The target is a bacterial nitrogen-fixing NifU domain protein.

Target sequence: MREQVEKALDTVRPILQADGGYVELVNILPSGIVQVRMSGACKGCPMAQMTLKSSIERAVKKMVPGIKAVEAV

Starting nanobody, numbered sequentially along the chain: QVQLVESGGGLVQAGGSLRLSCAASGFTDSIEMQGWYRQAPGKEREFVAAIDLIDGTTYYADSVKGRFTISRDNAKNTVYLQMNSLKPEDTAVYYCAVNVLRIRGNPRLTMYWGQGTQVTVSS

In silico complex, binder last:
């Protein structure tokens, strides 16, 4: 499961890197929640961060069966 | 040519209501998130509300929670901001904003802005 989640994160990493940010897998909870640490280069831009988190969650849920959500920590 | 057209601004007494609209057109890539920022005179532009156009999740700044409601009409590519219980502190230029996600070719997240609509709340 961890390998599959990392592969899913790799599909969105180019977008984060283009915006000067990153995403790191922190944990996968038994409940099916994936915890990530992420940062964006977009200062004062809450919509950009919301969009990136939603895109990550969509990618992970599509590619990894059993994942319920992605949370930023 | 991408275009965001805001409407619905105006002058209203405190306690009143307004509904802002933002119609999006000309976008060839997927719009992921659409929302509103505002800028009062002498202040920095601040986030107001947004809606995720894929799953419908809504987001609000604390200062407007319970008073403002964001919604969408997919048939018209239009997002609305219903503003109730307006206060003089809500006086600002309100800007529509969208995030477009490009995943093919040169991947990036781009933000587009409308021209803004004035909202003035008098006491």
């Amino acid at each position: 499961m961890r390998e599959q989640v990392e592969k899913a994160l790799d599909t969105v990493r180019p977008i984060l890197q283009a915006d000067g940010g990153y995403v790191e897998l922190v944990n996968i909870l038994p409940s099916g929640i994936v915890q990530v640490r992420m940062s964006g280069a977009c200062k004062g831009c809450p919509m950009a961060q919301m969009t990136l988190k939603s895109s990550i969650e969509r990618a992970v849920k599509k590619m990894v069966p059993g994942i319920k959500a992605v949370e930023a920590v | 040519q991408v275009q965001l057209v805001e409407s619905g601004g105006g002058l209203v007494q405190a306690g009143g209501s307004l509904r802002l609209s933002c119609a999006a057109s000309g976008f060839t890539d997927s719009i992921e998130m659409q929302g509103w920022y505002r800028q009062a005179p002498g202040k920095e532009r601040e986030f107001v509300a947004a809606i995720d156009l894929i799953d419908g999740t809504t987001y609000y700044a604390d200062s407007v929670k319970g008073r403002f409601t964001i919604s969408r009409d997919n048939a018209k590519n239009t997002v609305y901001l219903q503003m109730n219980s307006l206060k003089p502190e809500d006086t600002a230029v309100y800007y529509c904003a969208v995030n477009v996600l490009r995943i093919r070719g040169n991947p990036r997240l781009t933000m587009y802005w409308g021209q803004g609509t004035q909202v003035t709340v008098s006491s």

All structures are models of the target–binder complex, and the binding outcomes drawn from them are predictions rather than measurements.

## Candidate 1: L109R

L109R replaces a CDR3 leucine that packs against target Ala48, Thr51 and Leu52. The candidate is a poorer predicted binder than the starting design, which remains the current lead. No reliable pose emerges, though a charged side chain may be difficult to accommodate on this largely nonpolar patch.

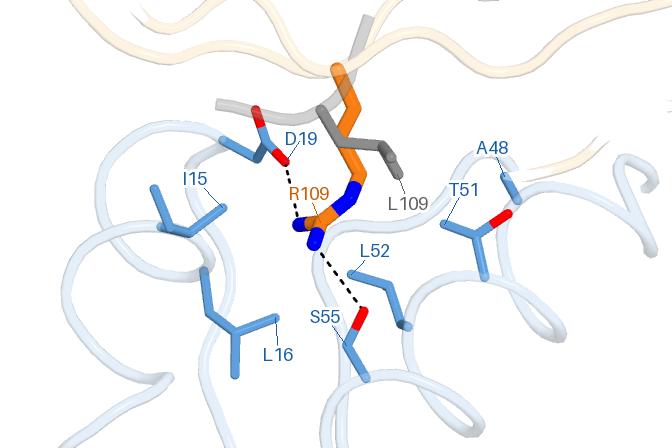
L109R near target Asp19, Ala48, Thr51 and Leu52, with the old side chain gray, the new one orange and target residues blue. Dashes in these pictures mark polar contacts in a single prediction; the description keeps to bonds found in a majority of the models.

## Candidate 2: Y59F

Y59F removes the hydroxyl from a CDR2 tyrosine resting on target Met50. The ranking is essentially unchanged, and the lead stays. Phe59 keeps the contact, suggesting that the ring does the work.

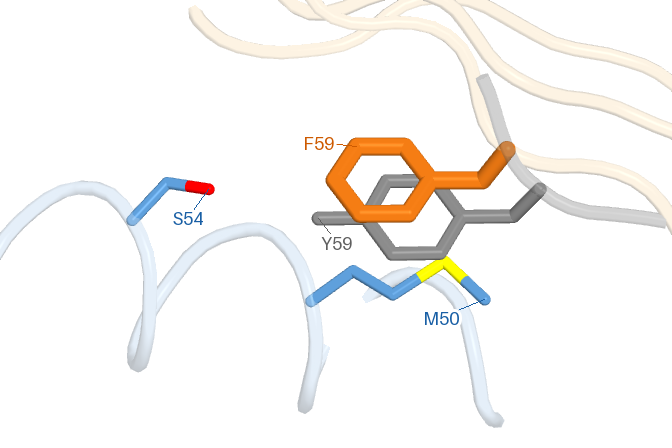
Y59F with target Met50 and Ser54.

## Candidate 3: A97N

In CDR3, Ala97 touches target Met47. A97N ranks better and becomes the current lead. Asn97 packs on the same methionine, and its larger side chain may fill the space more fully, although the contacts offer no clear explanation.

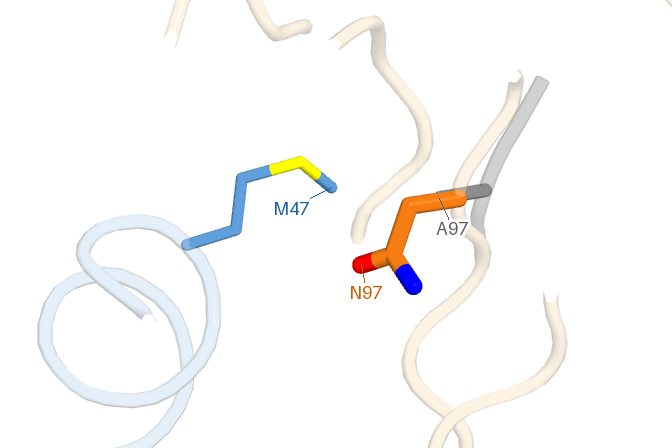
A97N beside target Met47.

## Candidate 4: N99Y, L109F, M111Y

These substitutions place aromatic rings in CDR3. Binder Asn99 packs on target Met47 and Thr51 and hydrogen-bonds to Thr51 and the Ala48 backbone. Binder Leu109 covers target Ala48, Thr51 and Leu52, while binder Met111 meets target Cys45.

The calculation strongly disfavors the combination, and it is dropped. The model finds no dependable pose. Crowding is plausible, but no single ring can be blamed.

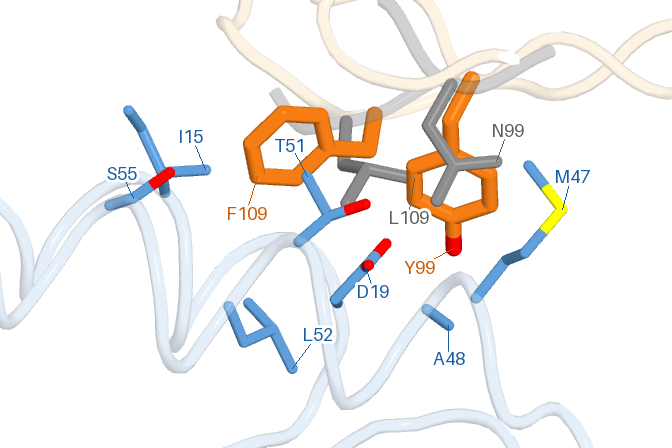
L109F and N99Y near target Met47, Ala48, Thr51 and Leu52.

## Candidate 5: D52H, P107L, R108Y

Asp52 in CDR2 hydrogen-bonds to target Ser54 and forms a salt bridge with target Arg58. In CDR3, Pro107 lies against target Pro14 and Ile15, and Arg108 grazes that isoleucine. With D52H, P107L and R108Y, the nanobody is expected to be a much weaker binder, so the lead stands. Its placement is uncertain, and the effects of losing an acid, a rigid proline and a positive charge cannot be separated.

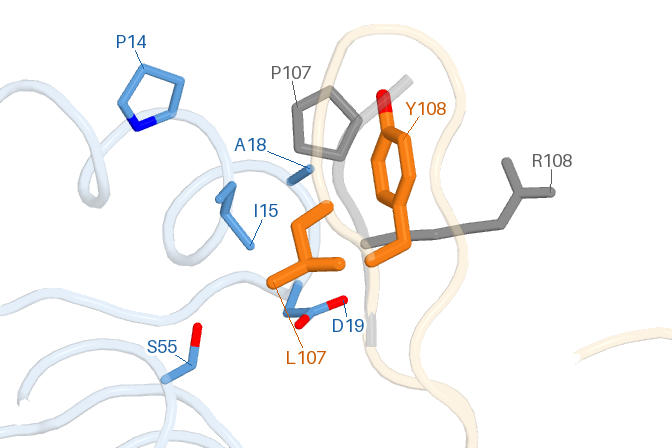
P107L and R108Y near target Pro14, Ile15, Ala18 and Asp19.

## Candidate 6: G35L, N99S, L109M

G35L adds a side chain to a CDR1 glycine that just reaches target Met47. N99S shortens the asparagine bonded to target Ala48 and Thr51, and L109M alters the leucine over target Ala48, Thr51 and Leu52. This candidate ranks far worse and is discarded. It has no convincing pose; leucine might obstruct target Met47, but the other substitutions could also contribute.

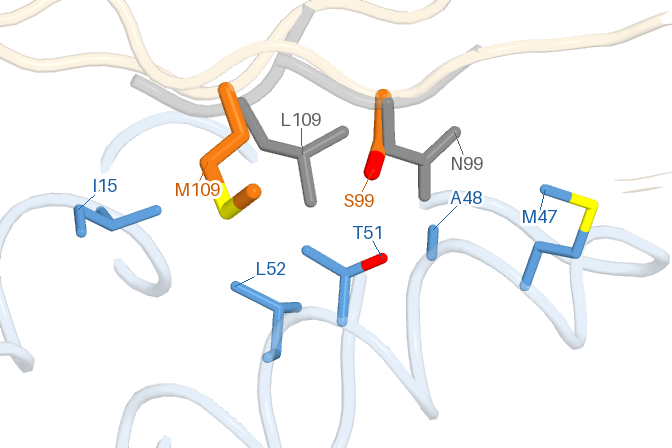
L109M and N99S near target Met47, Ala48, Thr51 and Leu52, with the variant laid onto the earlier design's pose.

## Candidate 7: L109R

L109R now enters the lead containing Asn97, again replacing the leucine on target Ala48, Thr51 and Leu52. The variant is predicted to bind more weakly and is not kept. Arg109 forms a salt bridge with target Asp19 and packs on Asp19, Ala48 and Leu52, but leaves Thr51. Binder Asn99 also loses its hydrogen bonds. In this setting, the charge pair apparently fails to offset the local disturbance.

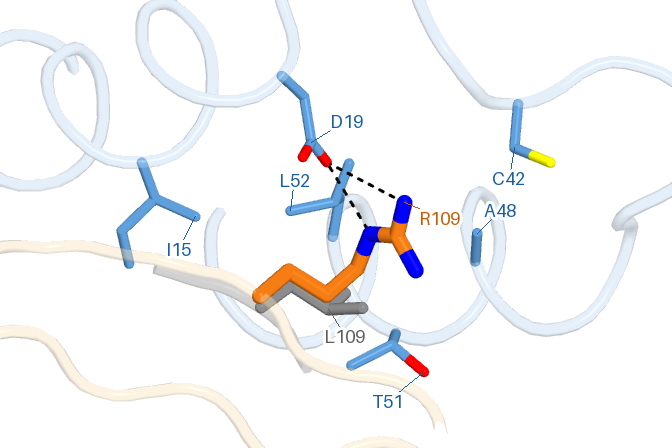
L109R among target Asp19, Ala48, Thr51 and Leu52.

## Candidate 8: D29E, N99A, I103Y

D29E lengthens a CDR1 residue with no consistent target contact, and N99A removes the amide bonded to target Ala48 and Thr51. I103Y replaces a CDR3 isoleucine that brushes target Thr11, Ile15 and Ser55. Predicted binding is about the same, leaving the lead in place.

Binder Glu29 still has no steady partner, Ala99 packs on target Thr51, and binder Tyr103 packs on target Ile15 and hydrogen-bonds to Ser55. Binder Met111 shifts from target Cys45 to Met47 and Ala48, while binder Met33 and Leu109 leave target Thr51. Gains may balance losses, and the Asn99 hydrogen bonds appear replaceable.

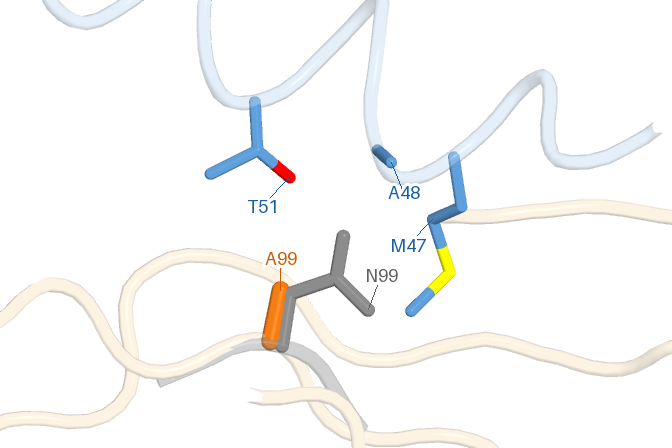
N99A with target Met47, Ala48 and Thr51.

## Candidate 9: Q34M

Gln34 in CDR1 makes only glancing contact with target Met47. Q34M ranks level with the lead and is not adopted. Met34 is just as marginal to the interface, which probably explains the indifference.

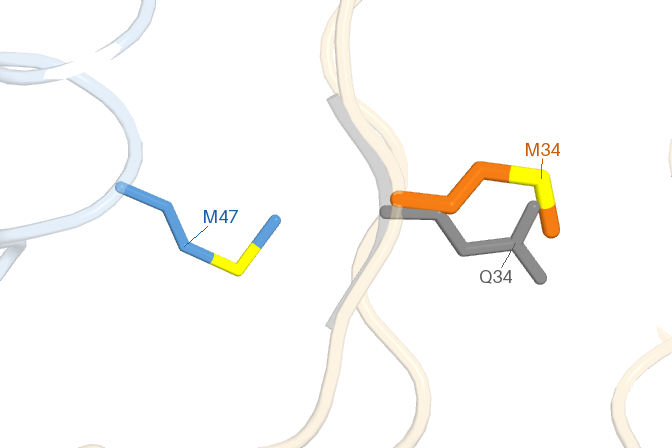
Q34M near target Met47.

## Candidate 10: P107F

P107F replaces the CDR3 proline lying on target Pro14 and Ile15. The result is a far poorer predicted binder, and the proline stays. Phe107 retains only Ile15, and binder Leu101 loses its own contact with that target residue. The compact, rigid proline likely shapes the loop to fit this helix.

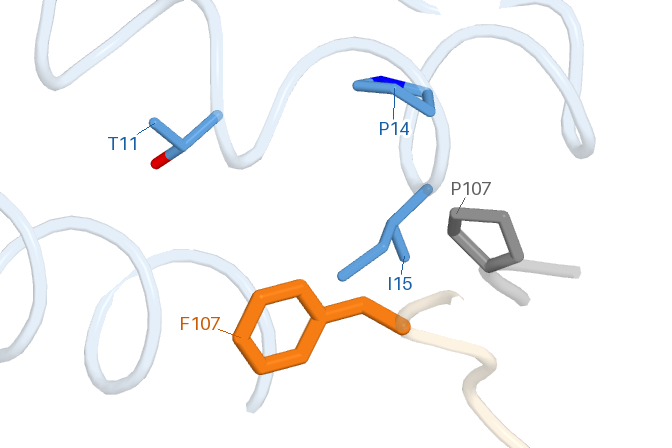
P107F with target Thr11, Pro14 and Ile15.

## Candidate 11: G35V

G35V puts a branched side chain on the glycine at the edge of target Met47. It is heavily disfavored by the calculation and is set aside. No trustworthy pose results. Together with the leucine in candidate 6, this suggests that Gly35 leaves room the target methionine needs.

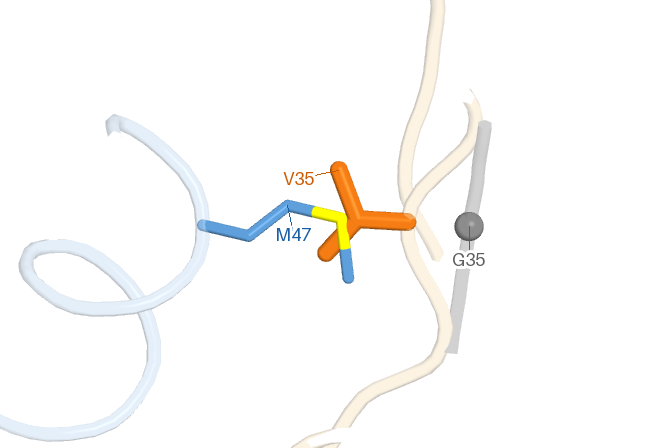
G35V beside target Met47, with the variant laid onto the earlier design's pose.

## Candidate 12: D52L

D52L removes the CDR2 carboxylate that engages target Ser54 and Arg58. The calculation shows no real preference, so Asp52 remains. Leu52 on the binder packs against target Ser54, while binder Met33 loses contact with target Thr51. The polar bonds seem dispensable here, perhaps because packing compensates.

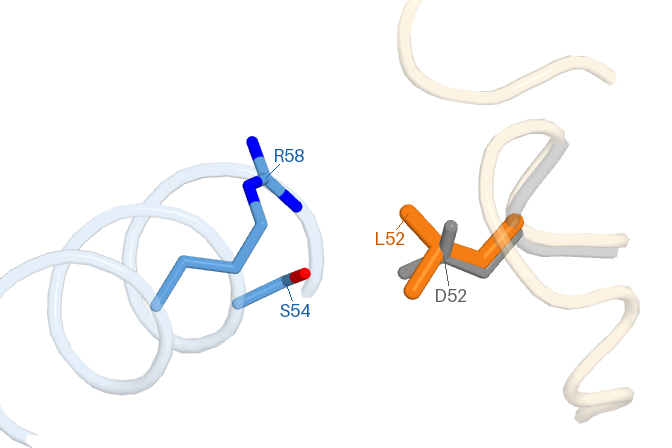
D52L with target Ser54 and Arg58.

## Candidate 13: Q34M, L101I, L109R

Q34M alters the glutamine skimming target Met47, L101I the CDR3 leucine on target Ile15, and L109R the leucine on target Ala48, Thr51 and Leu52. This candidate is predicted to bind more tightly, and all three substitutions pass into the current lead.

Binder Ile101 spans target Ile15 and Thr51. Arg109 forms a salt bridge with target Asp19 while keeping all the leucine's packing partners, and Met34 remains peripheral. Binder Asn99 loses its hydrogen bonds, and Pro107 leaves target Ile15. Since Q34M alone is neutral and L109R alone ranks worse, the branched isoleucine may help the arginine fit. L101I is not tested alone, however, so the credit belongs to the combination.

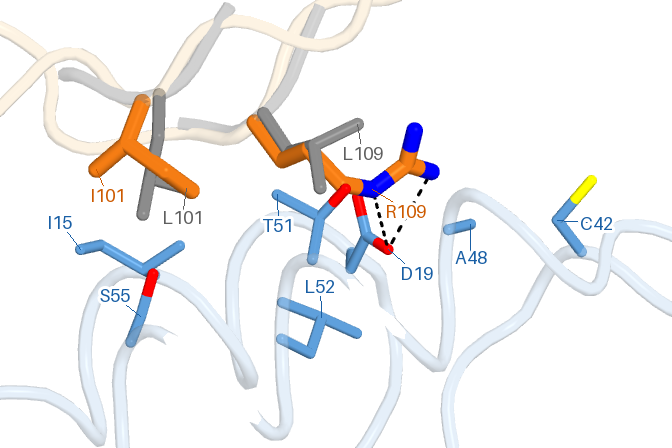
L109R and L101I with target Ile15, Asp19, Ala48, Thr51 and Leu52.

## Candidate 14: I101L, R109L, M111R

I101L and R109L restore the original leucines, replacing the isoleucine on target Ile15 and Thr51 and the arginine paired with target Asp19. M111R changes a methionine lightly touching target Cys42 and Cys45. The variant ranks far below the lead, which is retained.

The nanobody docks differently. Its Leu101 moves to target Ala59 and Lys62, its Leu109 to target Val12, Ile15 and Ser55, and its Arg111 packs on target Ile15 and pairs with Asp19. Relocating the positive charge may draw CDR3 out of register.

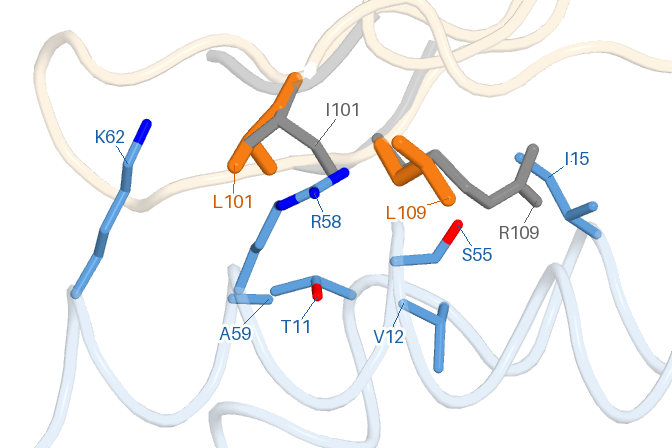
R109L and I101L with target Val12, Ile15, Ser55, Ala59 and Lys62, with the old binder laid onto the new pose.

## Candidate 15: I54W

In CDR2, Ile54 rests against target Arg58. I54W leaves predicted binding much as it is and is not carried forward. Trp54 also packs on the arginine, but binder Asp52 loses its salt bridge there. The larger ring seems to bring no net benefit.

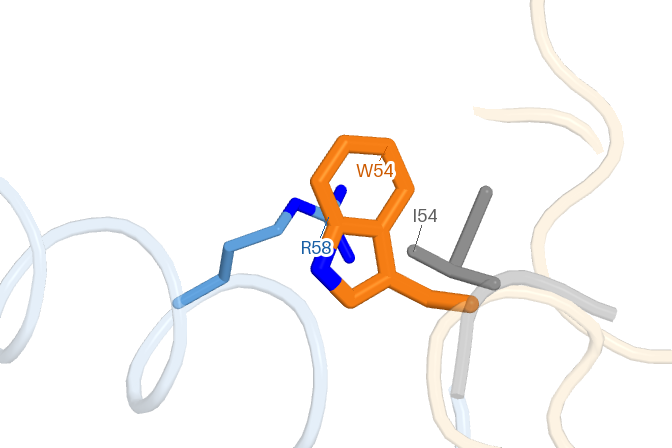
I54W beside target Arg58.

## Candidate 16: E32D

E32D shortens a CDR1 glutamate that packs on target Thr51 and forms a salt bridge with target Arg58. The candidate is expected to be a stronger binder and becomes the current lead. Asp32 keeps the salt bridge, although both it and binder Arg109 lose contact with target Thr51. A shorter acid may sacrifice less flexibility on pairing, but the contacts alone do not explain the gain.

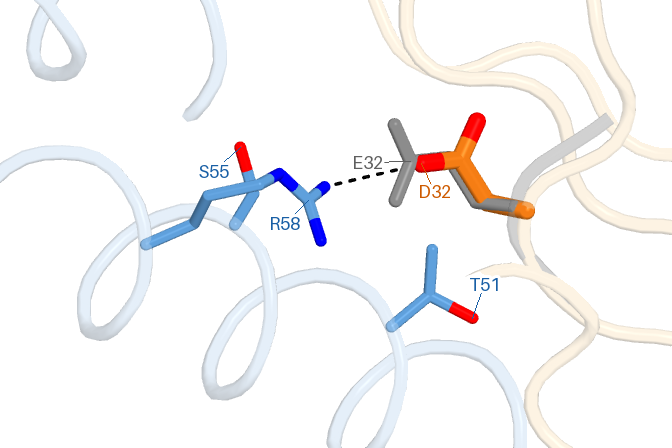
E32D with target Thr51, Ser55 and Arg58.

## Candidate 17: A50G, D52P, I101V

A50G trims a CDR2 alanine on target Met47, D52P replaces the aspartate bonded to target Ser54, and I101V shortens the isoleucine across target Ile15 and Thr51. The candidate is predicted to bind far more weakly and is rejected.

Binder Gly50 and Pro52 scarcely reach their former partners, and Val101 keeps only target Ile15. Binder Asn99 regains a hydrogen bond to target Thr51, and binder Arg109 packs there again. Thinner packing elsewhere or a proline-distorted CDR2 may outweigh these gains, though no substitution is isolated.

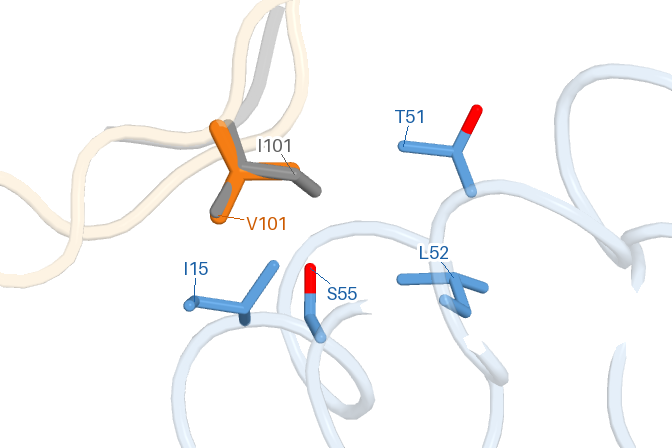
I101V with target Ile15, Thr51, Leu52 and Ser55.

## Final design and target preferences

Candidate 16 is the best design overall, carrying E32D, Q34M, A97N, L101I and L109R. It ranks far better than the starting nanobody, with moderate confidence in the predicted interface.

Final sequence: QVQLVESGGGLVQAGGSLRLSCAASGFTDSIDMMGWYRQAPGKEREFVAAIDLIDGTTYYADSVKGRFTISRDNAKNTVYLQMNSLKPEDTAVYYCNVNVIRIRGNPRRTMYWGQGTQVTVSS

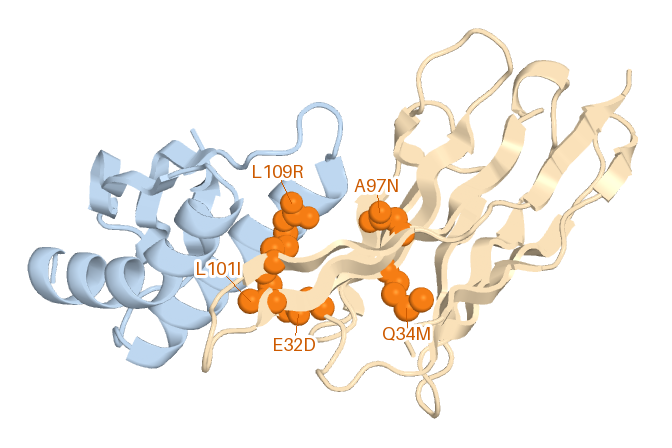
The final complex, with the target pale blue, the binder pale orange and side chains that differ from the start as orange spheres.

The predictions favor a close-fitting pocket around target Met47, formed by binder Met33, Ala50, Asn97 and the framework aromatics Tyr37 and Phe47. Tyr37 also hydrogen-bonds to that methionine's backbone, and Gly35 appears to leave it room. At binder position 59, either tyrosine or phenylalanine serves to cover target Met50.

In CDR3, the models favor rigid Pro107 against target Pro14 and branched Ile101 across target Ile15 and Thr51. They also favor complementary charges, with a short acid at binder position 32 facing target Arg58 and Arg109 facing target Asp19, although the latter is favored only alongside Ile101 and Met34. The polar bonds of binder Asp52 and Asn99 appear less essential.

The calculations argue against bulk at binder position 35 and against phenylalanine at 107. As combinations, they also disfavor aromatic rings at 99, 109 and 111, moving the arginine to 111 while restoring the leucines, and trimming positions 50 and 101 alongside a proline at 52.